Client: Which surface of the target, the site-specific tyrosine recombinase XerC from Planctomycetota, does this minibinder cover?

Target: MSKTPWILTREMFLDEQELGDLIESLACAIGTAVRSDRDSALLDQLIVACLSLSGLRNSEFCNLRLVDADLGSRRPFFCVAGTRTEDRKVHIPRLLARLAKQYISGPRSRFLPTGMDAKDENQALILSEKGRPFDRTVLYRRVVKILSSHGLGERASVQLLRHTYGYLAYKRTGGNLLFTQRQLGHAHPMVTAIYQQFVTEDYSTLADQVGAELLRVAPE

Starting binder: GMTLREILDKITARKDEFIEFLREHKDELGITDEEIEMLANGDKKELRFFILNPFDAEDIVILVQFAQ

In silico complex, binder last:
């Protein structure tokens, strides 16, 4: 096994059950919110969904503009400017694109200050209730508060969500390190390899798949 | 290799040296002088909070250079 540059520990990410429970808890909070709190609950849902299921860095999330998002196609994505690598497309689940569209047409439109053009695509996609983009310190505090109020206070950080994506992207694609590396924007695949230790790979099955239907065995 | 907890322990034990390391690597780490001064004036909890939030997996590789 290749050495990794540092060791990820189990408490630093959520598995499928833990993320699923968090997402359900956020959905319940929307359903039970008093009307004046509902738009904030929808924003919280989008923040967690993007950070855990898109592969964006926290700074990339803060800087994402409307023009950077292709949400209407069958293959939605974010265009992300690279800081250490070339620019990349971050492909996102269709359901995440739907959440983003609902936020844009609902809460975001109500947060937007009077006089600002809602169609100006150079504006930040993610706005706070005050109609302002997040800087990363404001994002960190908000994420810690969200996660703490949903039972994750001991583990609450923005990096919990990004590591969750790294783990799930690697695991749920059957060990596709290149995909995971590209989504996360890692310059070196050995950094992405920190997620391998938590995923069992079945090389016997993979070897069998490569040979499938290409070999012939004479009848005994 | 080092876990994040082991890295944090080394950083905490040598905080003043770590703050100088941050000044030397601030462009590579993408952090500001204001953030560095906040850490210099903060306690262990604020240091841990900061490391767990802005620094992704690639940034932790840089921190390993200090902690070794």
């Amino acid at each position: 096994m290749s050495k990794t540059p540092w060791i990820l520990t189990r408490e630093m990410f959520l598995d499928e059950q833990e993320l699923g429970d968090l997402i359900e808890s956020l959905a319940c909070a929307i359903g039970t919110a008093v009307r004046s709190d509902r738009d904030s609950a929808l924003l919280d849902q989008l923040i967690v969904a993007c950070l855990s299921l898109s592969g964006l860095r926290n700074s990339e999330f803060c800087n994402l503009r409307l023009v950077d998002a292709d949400l209407g196609s069958r293959r939605p994505f974010f265009c992300v400017a690279g800081t250490r690598t070339e620019d990349r497309k971050v492909h996102i689940p269709r359901l995440l694109a739907r959440l983003a569209k609902q936020y844009i047409s609902g809460p975001r439109s109500r947060f937007l200050p009077t006089g600002m053009d809602a169609k100006d695509e150079n504006q930040a996609l993610i706005l706070s209730e005050k109609g302002r983009p997040f800087d990363r310190t404001v994002l960190y505090r908000r994420v810690v508060k969200i996660l703490s109020s949903h039972g994750l206070g001991e583990r609450a950080s923005v990096q919990l969500l990004r590591h969750t994506y790294g783990y799930l992207a690697y695991k749920r694609t059957g060990g596709n390190l290149l995909f995971t590396q590209r989504q996360l924007g890692h310059a070196h695949p050995m950094v992405t390899a920190i997620y391998q230790q938590f995923v069992t790979e079945d090389y016997s099955t993979l070897a069998d798949q490569v040979g499938a239907e290409l070999l012939r065995v004479a009848p005994e | 290799g080092m876990t994040l907890r082991e890295i944090l322990d080394k950083i905490t034990a040598r905080k003043d040296e770590f703050i100088e390391f941050l000044r030397e690597h601030k462009d590579e780490l993408g952090i500001t002088d204001e953030e560095i001064e906040m850490l210099a004036n903060g306690d262990k909890k604020e240091l841990r909070f900061f490391i767990l939030n802005p620094f992704d997996a690639e940034d932790i590789v840089i921190l390993v250079q200090f902690a070794q």

Consultant: It spans the target's N-terminal stretch around Trp6, a basic patch including Arg57, Arg84 and Arg162, and a helix carrying Arg136 and Tyr140. Every structure and outcome here is computed, not measured in an assay.

Client: If binder mutations Pro54Ile, Asp56Gln and Ile60Phe were the only differences, would binding stay the same?

Consultant: No, it is predicted to fall sharply. Ile54 adds contacts with target Asn58 and Arg136, and Phe60 with Gln159. But loop residue 56 trades salt bridges to target Arg57 and Arg162 for weaker, neutral contacts, and binder Glu58 leaves His186 and Ala187. The lost charge is a plausible culprit, though not isolated.

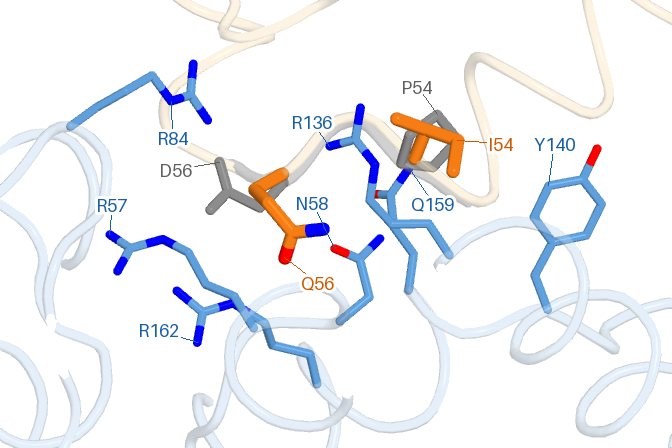
Asp56Gln and Pro54Ile near target Arg57, Tyr140 and Arg162, with old side chains gray, new ones orange and target residues blue. These views use one predicted model apiece and draw its polar contacts as dashes; the text goes by what most predictions agree on, which may be fewer bonds.

Client: How does Leu4Phe with Leu29Lys and Leu52Val stack up against the incumbent, our best design so far?

Consultant: Far behind in the prediction, with no reliable pose. Leu4, in the first helix, originally packs against target Met12, while the other two only graze the target. Blame can't be assigned.

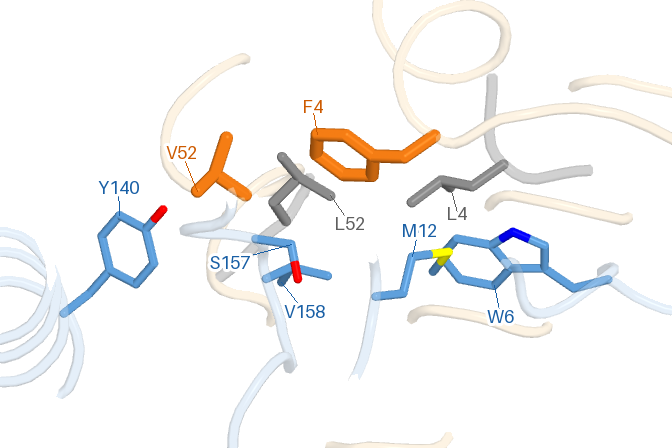
Leu4Phe and Leu52Val with target Trp6, Met12 and Ser157.

Client: Your verdict on Leu29Arg, Glu58Ile and Val61Ala?

Consultant: Much looser, as modelled, and the placement is uncertain. Isoleucine cannot keep Glu58's salt bridge to target Arg57, alanine offers Pro5 less surface, and Arg29 puts positive charge near target Arg84. Any could contribute.

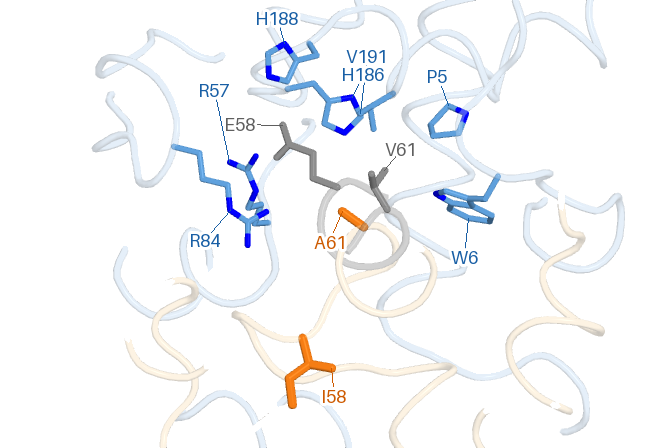
Glu58Ile and Val61Ala laid onto the earlier pose, near target Pro5, Arg57 and His186.

Client: Would I regret ordering Phe55Glu with Ala57Gly?

Consultant: Probably; predicted binding is much worse, without a dependable pose. Ala57 normally packs and hydrogen-bonds with target Trp6, while Phe55 just brushes Gln159. Glycine may weaken that packing and loosen the last helix.

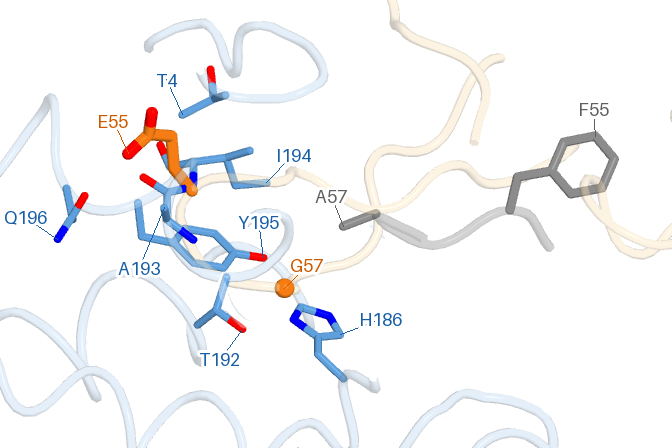
Ala57Gly and Phe55Glu laid onto the earlier pose, with target Thr4, His186 and Ile194.

Client: With Phe55Met alone, would binding hold steady?

Consultant: No, it is expected to drop steeply, and no convincing pose emerges. This loop residue's marginal contact with target Gln159 doesn't explain that.

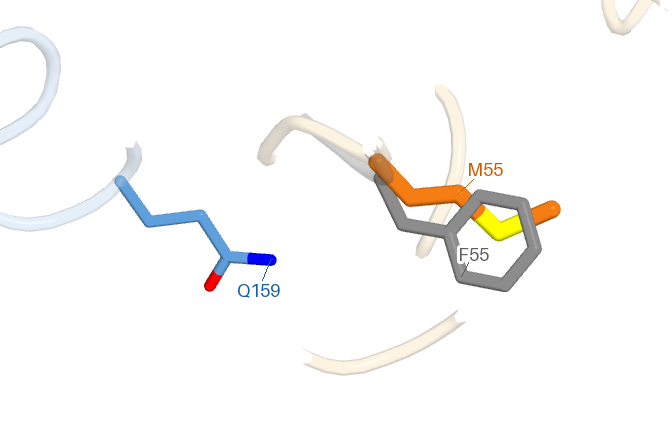
Phe55Met beside target Gln159.

Client: How does Phe55Met combined with Pro54Asn and Ile60Leu compare?

Consultant: It is predicted ahead, and becomes the incumbent. Asn54, ending the fourth helix, keeps proline's packing on target Tyr140, adds Arg136, and hydrogen-bonds to Asn58, which suggests a small polar group suits this spot. Leu60 still rests on Trp6, and Met55 stays peripheral. Binder Glu46 also gains a salt bridge to target Arg141. Given the previous round, methionine's effect seems to depend on its company.

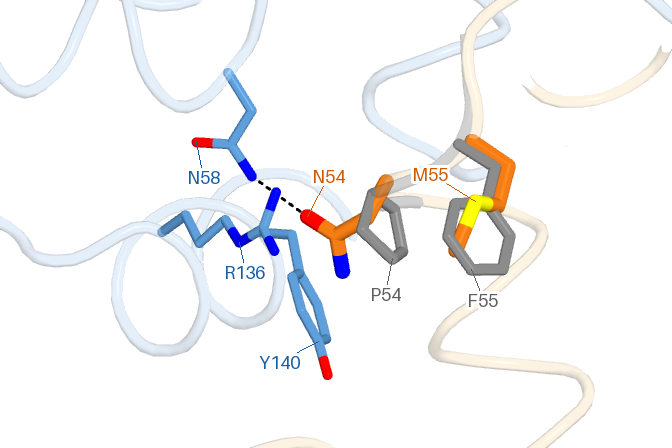
Pro54Asn and Phe55Met with target Asn58, Arg136 and Tyr140.

Client: Leu60Phe: tighter, looser or the same?

Consultant: Looser, by prediction. Both side chains pack from the last helix onto target Trp6. Binder Met55 gains a backbone hydrogen bond to Gln159, but Leu52 loses one to Ser157, so the bulkier ring may shift the fit.

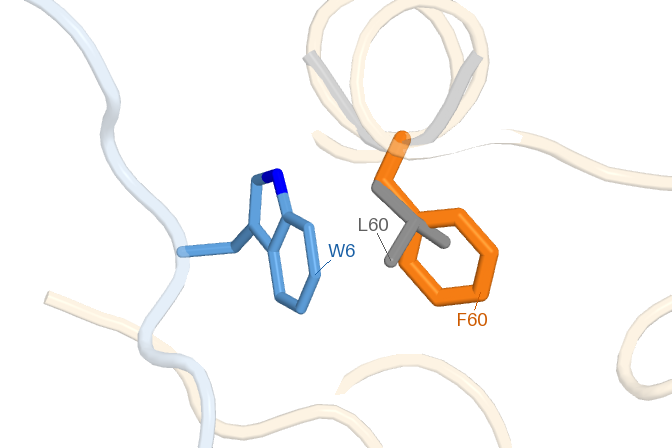
Leu60Phe against target Trp6.

Client: Is Gly1Gln an order I'd regret?

Consultant: No, computed binding improves, so it carries forward. Glycine hardly reaches the target, whereas glutamine lies against its Lys3, Pro5, Trp6 and Ile7 and hydrogen-bonds to Thr4's backbone. A long polar side chain seems to suit this extended stretch, offering both surface and a hydrogen-bonding tip.

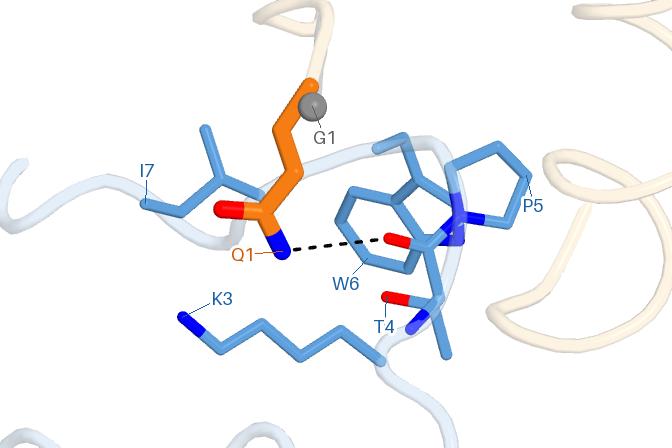
Gly1Gln alongside target Lys3 through Ile7.

Client: Would Glu28Gln, Leu52Ile and Leu60Gly leave binding unchanged?

Consultant: No, a large decrease is predicted. Gln28 keeps the backbone hydrogen bond to target Arg84, but Ile52 loses the one to Ser157. Gly60 nearly abandons Trp6, and binder Gln1 stops packing on Pro5 and Trp6. Uncovering that tryptophan probably contributes.

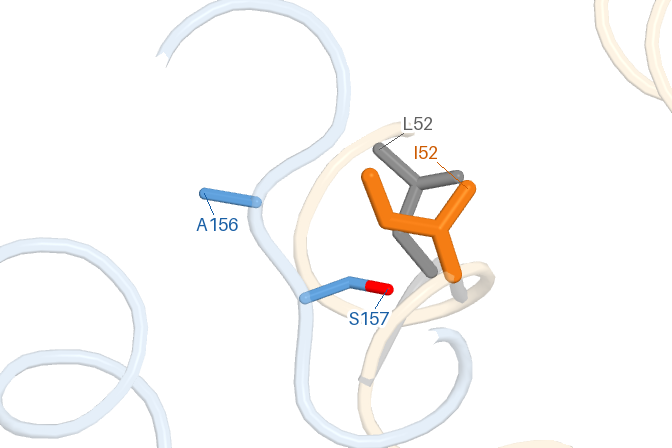
Leu52Ile near target Ala156 and Ser157.

Client: Where does Leu52Tyr with Asp59Phe stand against the incumbent?

Consultant: Far behind in the model, with no trustworthy placement. Phenylalanine cannot replace Asp59's salt bridge to target Arg84, and tyrosine adds bulk near Ser157. Either might be responsible.

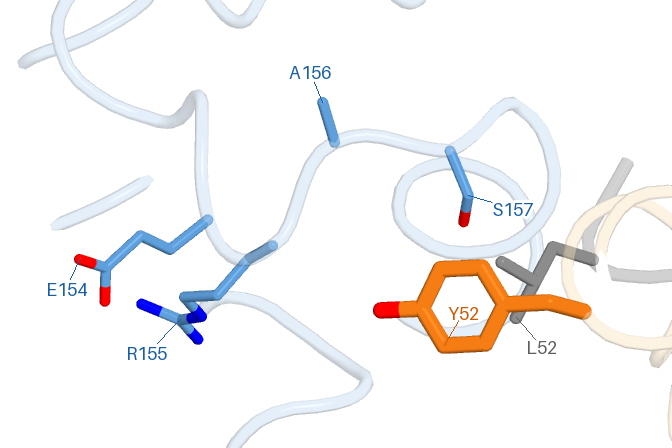
Leu52Tyr beside target Glu154 through Ser157.

Client: What's the call on Val64Ala?

Consultant: About the same predicted binding, so the incumbent stays. Alanine still packs on target Pro5, suggesting this spot in the last helix needs little bulk.

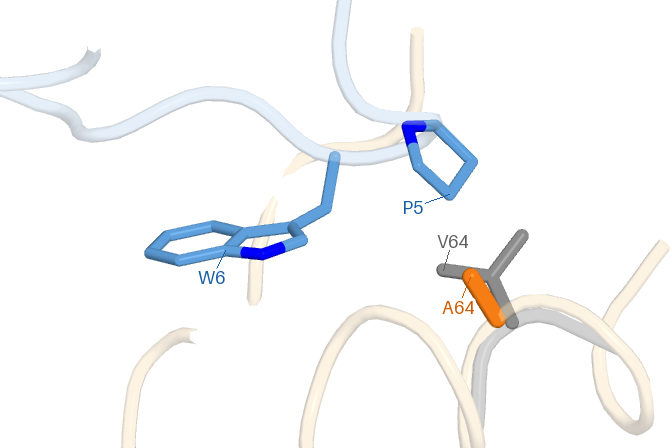
Val64Ala near target Pro5 and Trp6.

Client: Would I be sorry to order Asp27Trp with Ile31Tyr?

Consultant: Probably; expected binding is far worse. Asp27 only skims target Arg84, and tryptophan finds no stable partner. Loop residue Tyr31 gains packing on Arg136, while binder Asn54 loses it, perhaps through competition. Other contacts come and go without clearly explaining so large a drop.

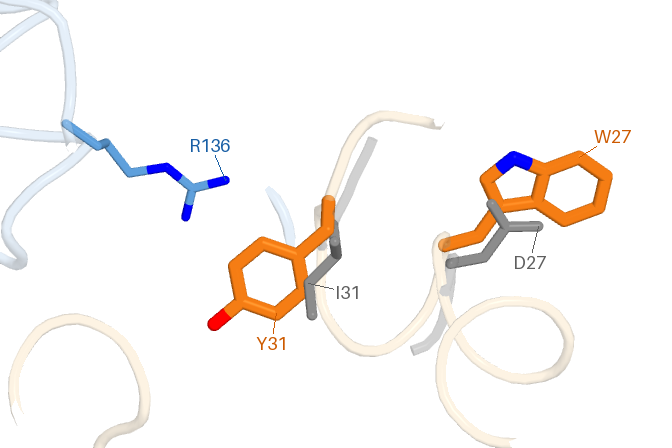
Ile31Tyr and Asp27Trp with target Arg136.

Client: If only Thr3Ser, Leu4Ile and Phe49Met differed, would binding stay put?

Consultant: Yes, roughly, in the prediction, and they aren't kept. Ser3 largely gives up packing on target Thr9, Ile4 preserves the hydrophobic contact with Met12, and Met49 reaches Val144. Gains and losses may cancel.

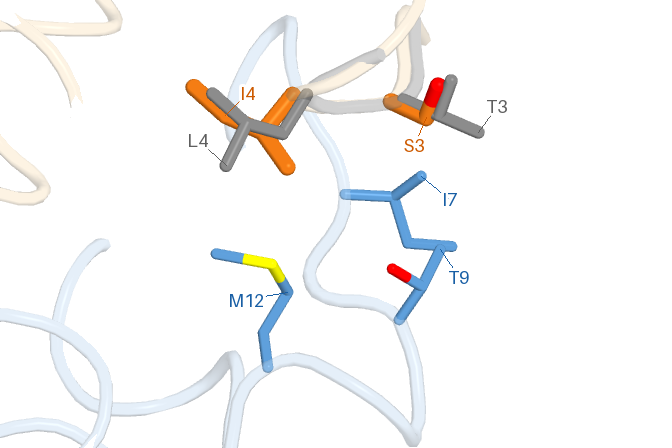
Leu4Ile and Thr3Ser with target Ile7, Thr9 and Met12.

Client: How does Met55Arg with Glu58Ala measure up?

Consultant: Far behind, computationally, and its pose is unresolved. Alanine removes Glu58's salt bridge to target Arg57 and shrinks the side chain that packs on His186 and Val191. Arg55 adds positive charge near an already basic surface. Both plausibly hurt.

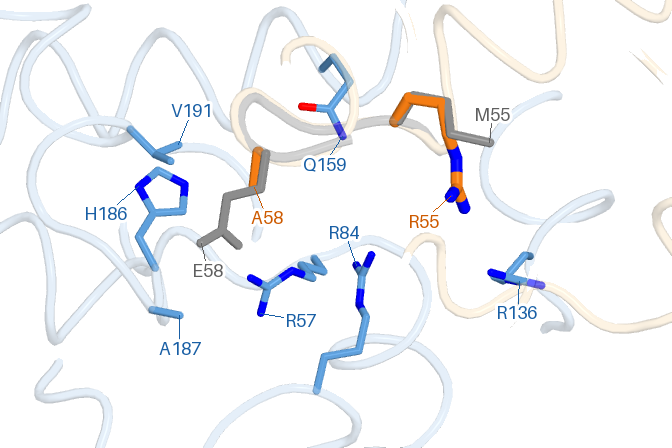
Glu58Ala and Met55Arg with target Arg57, Gln159 and His186.

Client: And your verdict on Phe49Leu with Leu52Lys?

Consultant: Tighter, as predicted, making this the incumbent. In the fourth helix, Leu49 skims target Tyr140 as phenylalanine did. Lys52 hydrogen-bonds to target Glu154's backbone, replacing leucine's backbone bond to Ser157; its long, amine-tipped chain may suit that loop. Binder Phe50 also gains packing on Tyr140, and Asp56 a hydrogen bond to Gln159. Neither mutation earns sole credit.

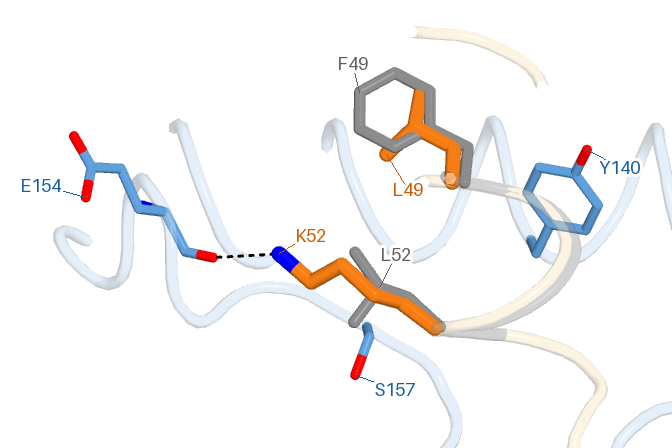
Leu52Lys and Phe49Leu with target Tyr140, Glu154 and Ser157.

Client: Would I regret Leu60Ala?

Consultant: Probably; modelled binding worsens. Alanine still touches target Trp6 but presumably covers less of it. Since phenylalanine also falls behind, a medium-sized side chain seems to fit best.

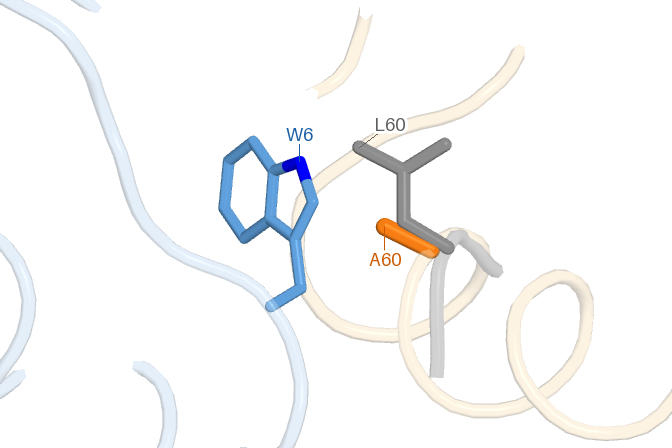
Leu60Ala against target Trp6.

Client: Which design comes out best overall?

Consultant: The one carrying Gly1Gln, Phe49Leu, Leu52Lys, Pro54Asn, Phe55Met and Ile60Leu. It is predicted to bind far better than the start, with a confidently modelled interface.

Final binder: QMTLREILDKITARKDEFIEFLREHKDELGITDEEIEMLANGDKKELRLFIKNNMDAEDLVILVQFAQ

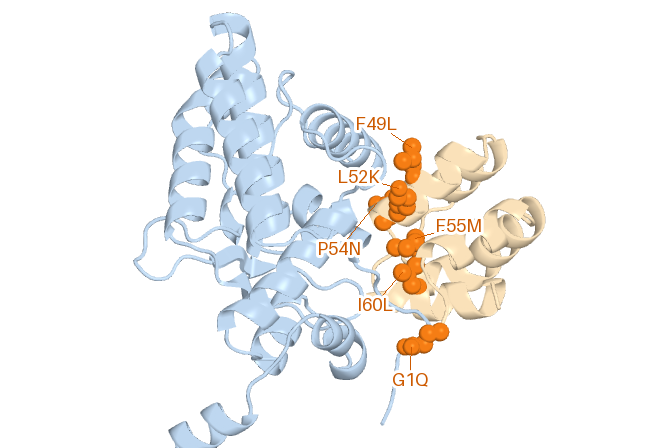
The final complex, with the target pale blue, the binder pale orange and side chains that differ from the start as orange spheres.

Client: So what does this target want from a binder?

Consultant: The predictions favor covering its N-terminal stretch with binder Gln1, Ala57 and a medium aliphatic residue such as Leu60 around Trp6, plus a hydrophobe at position 4 against Met12. They favor acidic Asp56, Glu58 and Asp59 facing target Arg57, Arg162 and Arg84, with binder Glu35 and Glu46 meeting Arg136 and Arg141. The best design also places Phe50 and polar Asn54 on target Tyr140, and Lys52 by Glu154's backbone. Binder position 64 tolerates trimming.

They disfavor much smaller or aromatic residues at position 60, and neutralizing the acids at 56, 58 and 59, though those acids only ever change alongside other mutations. Treat position 55 cautiously: despite its slight contact, changing it alone can upset the predicted complex.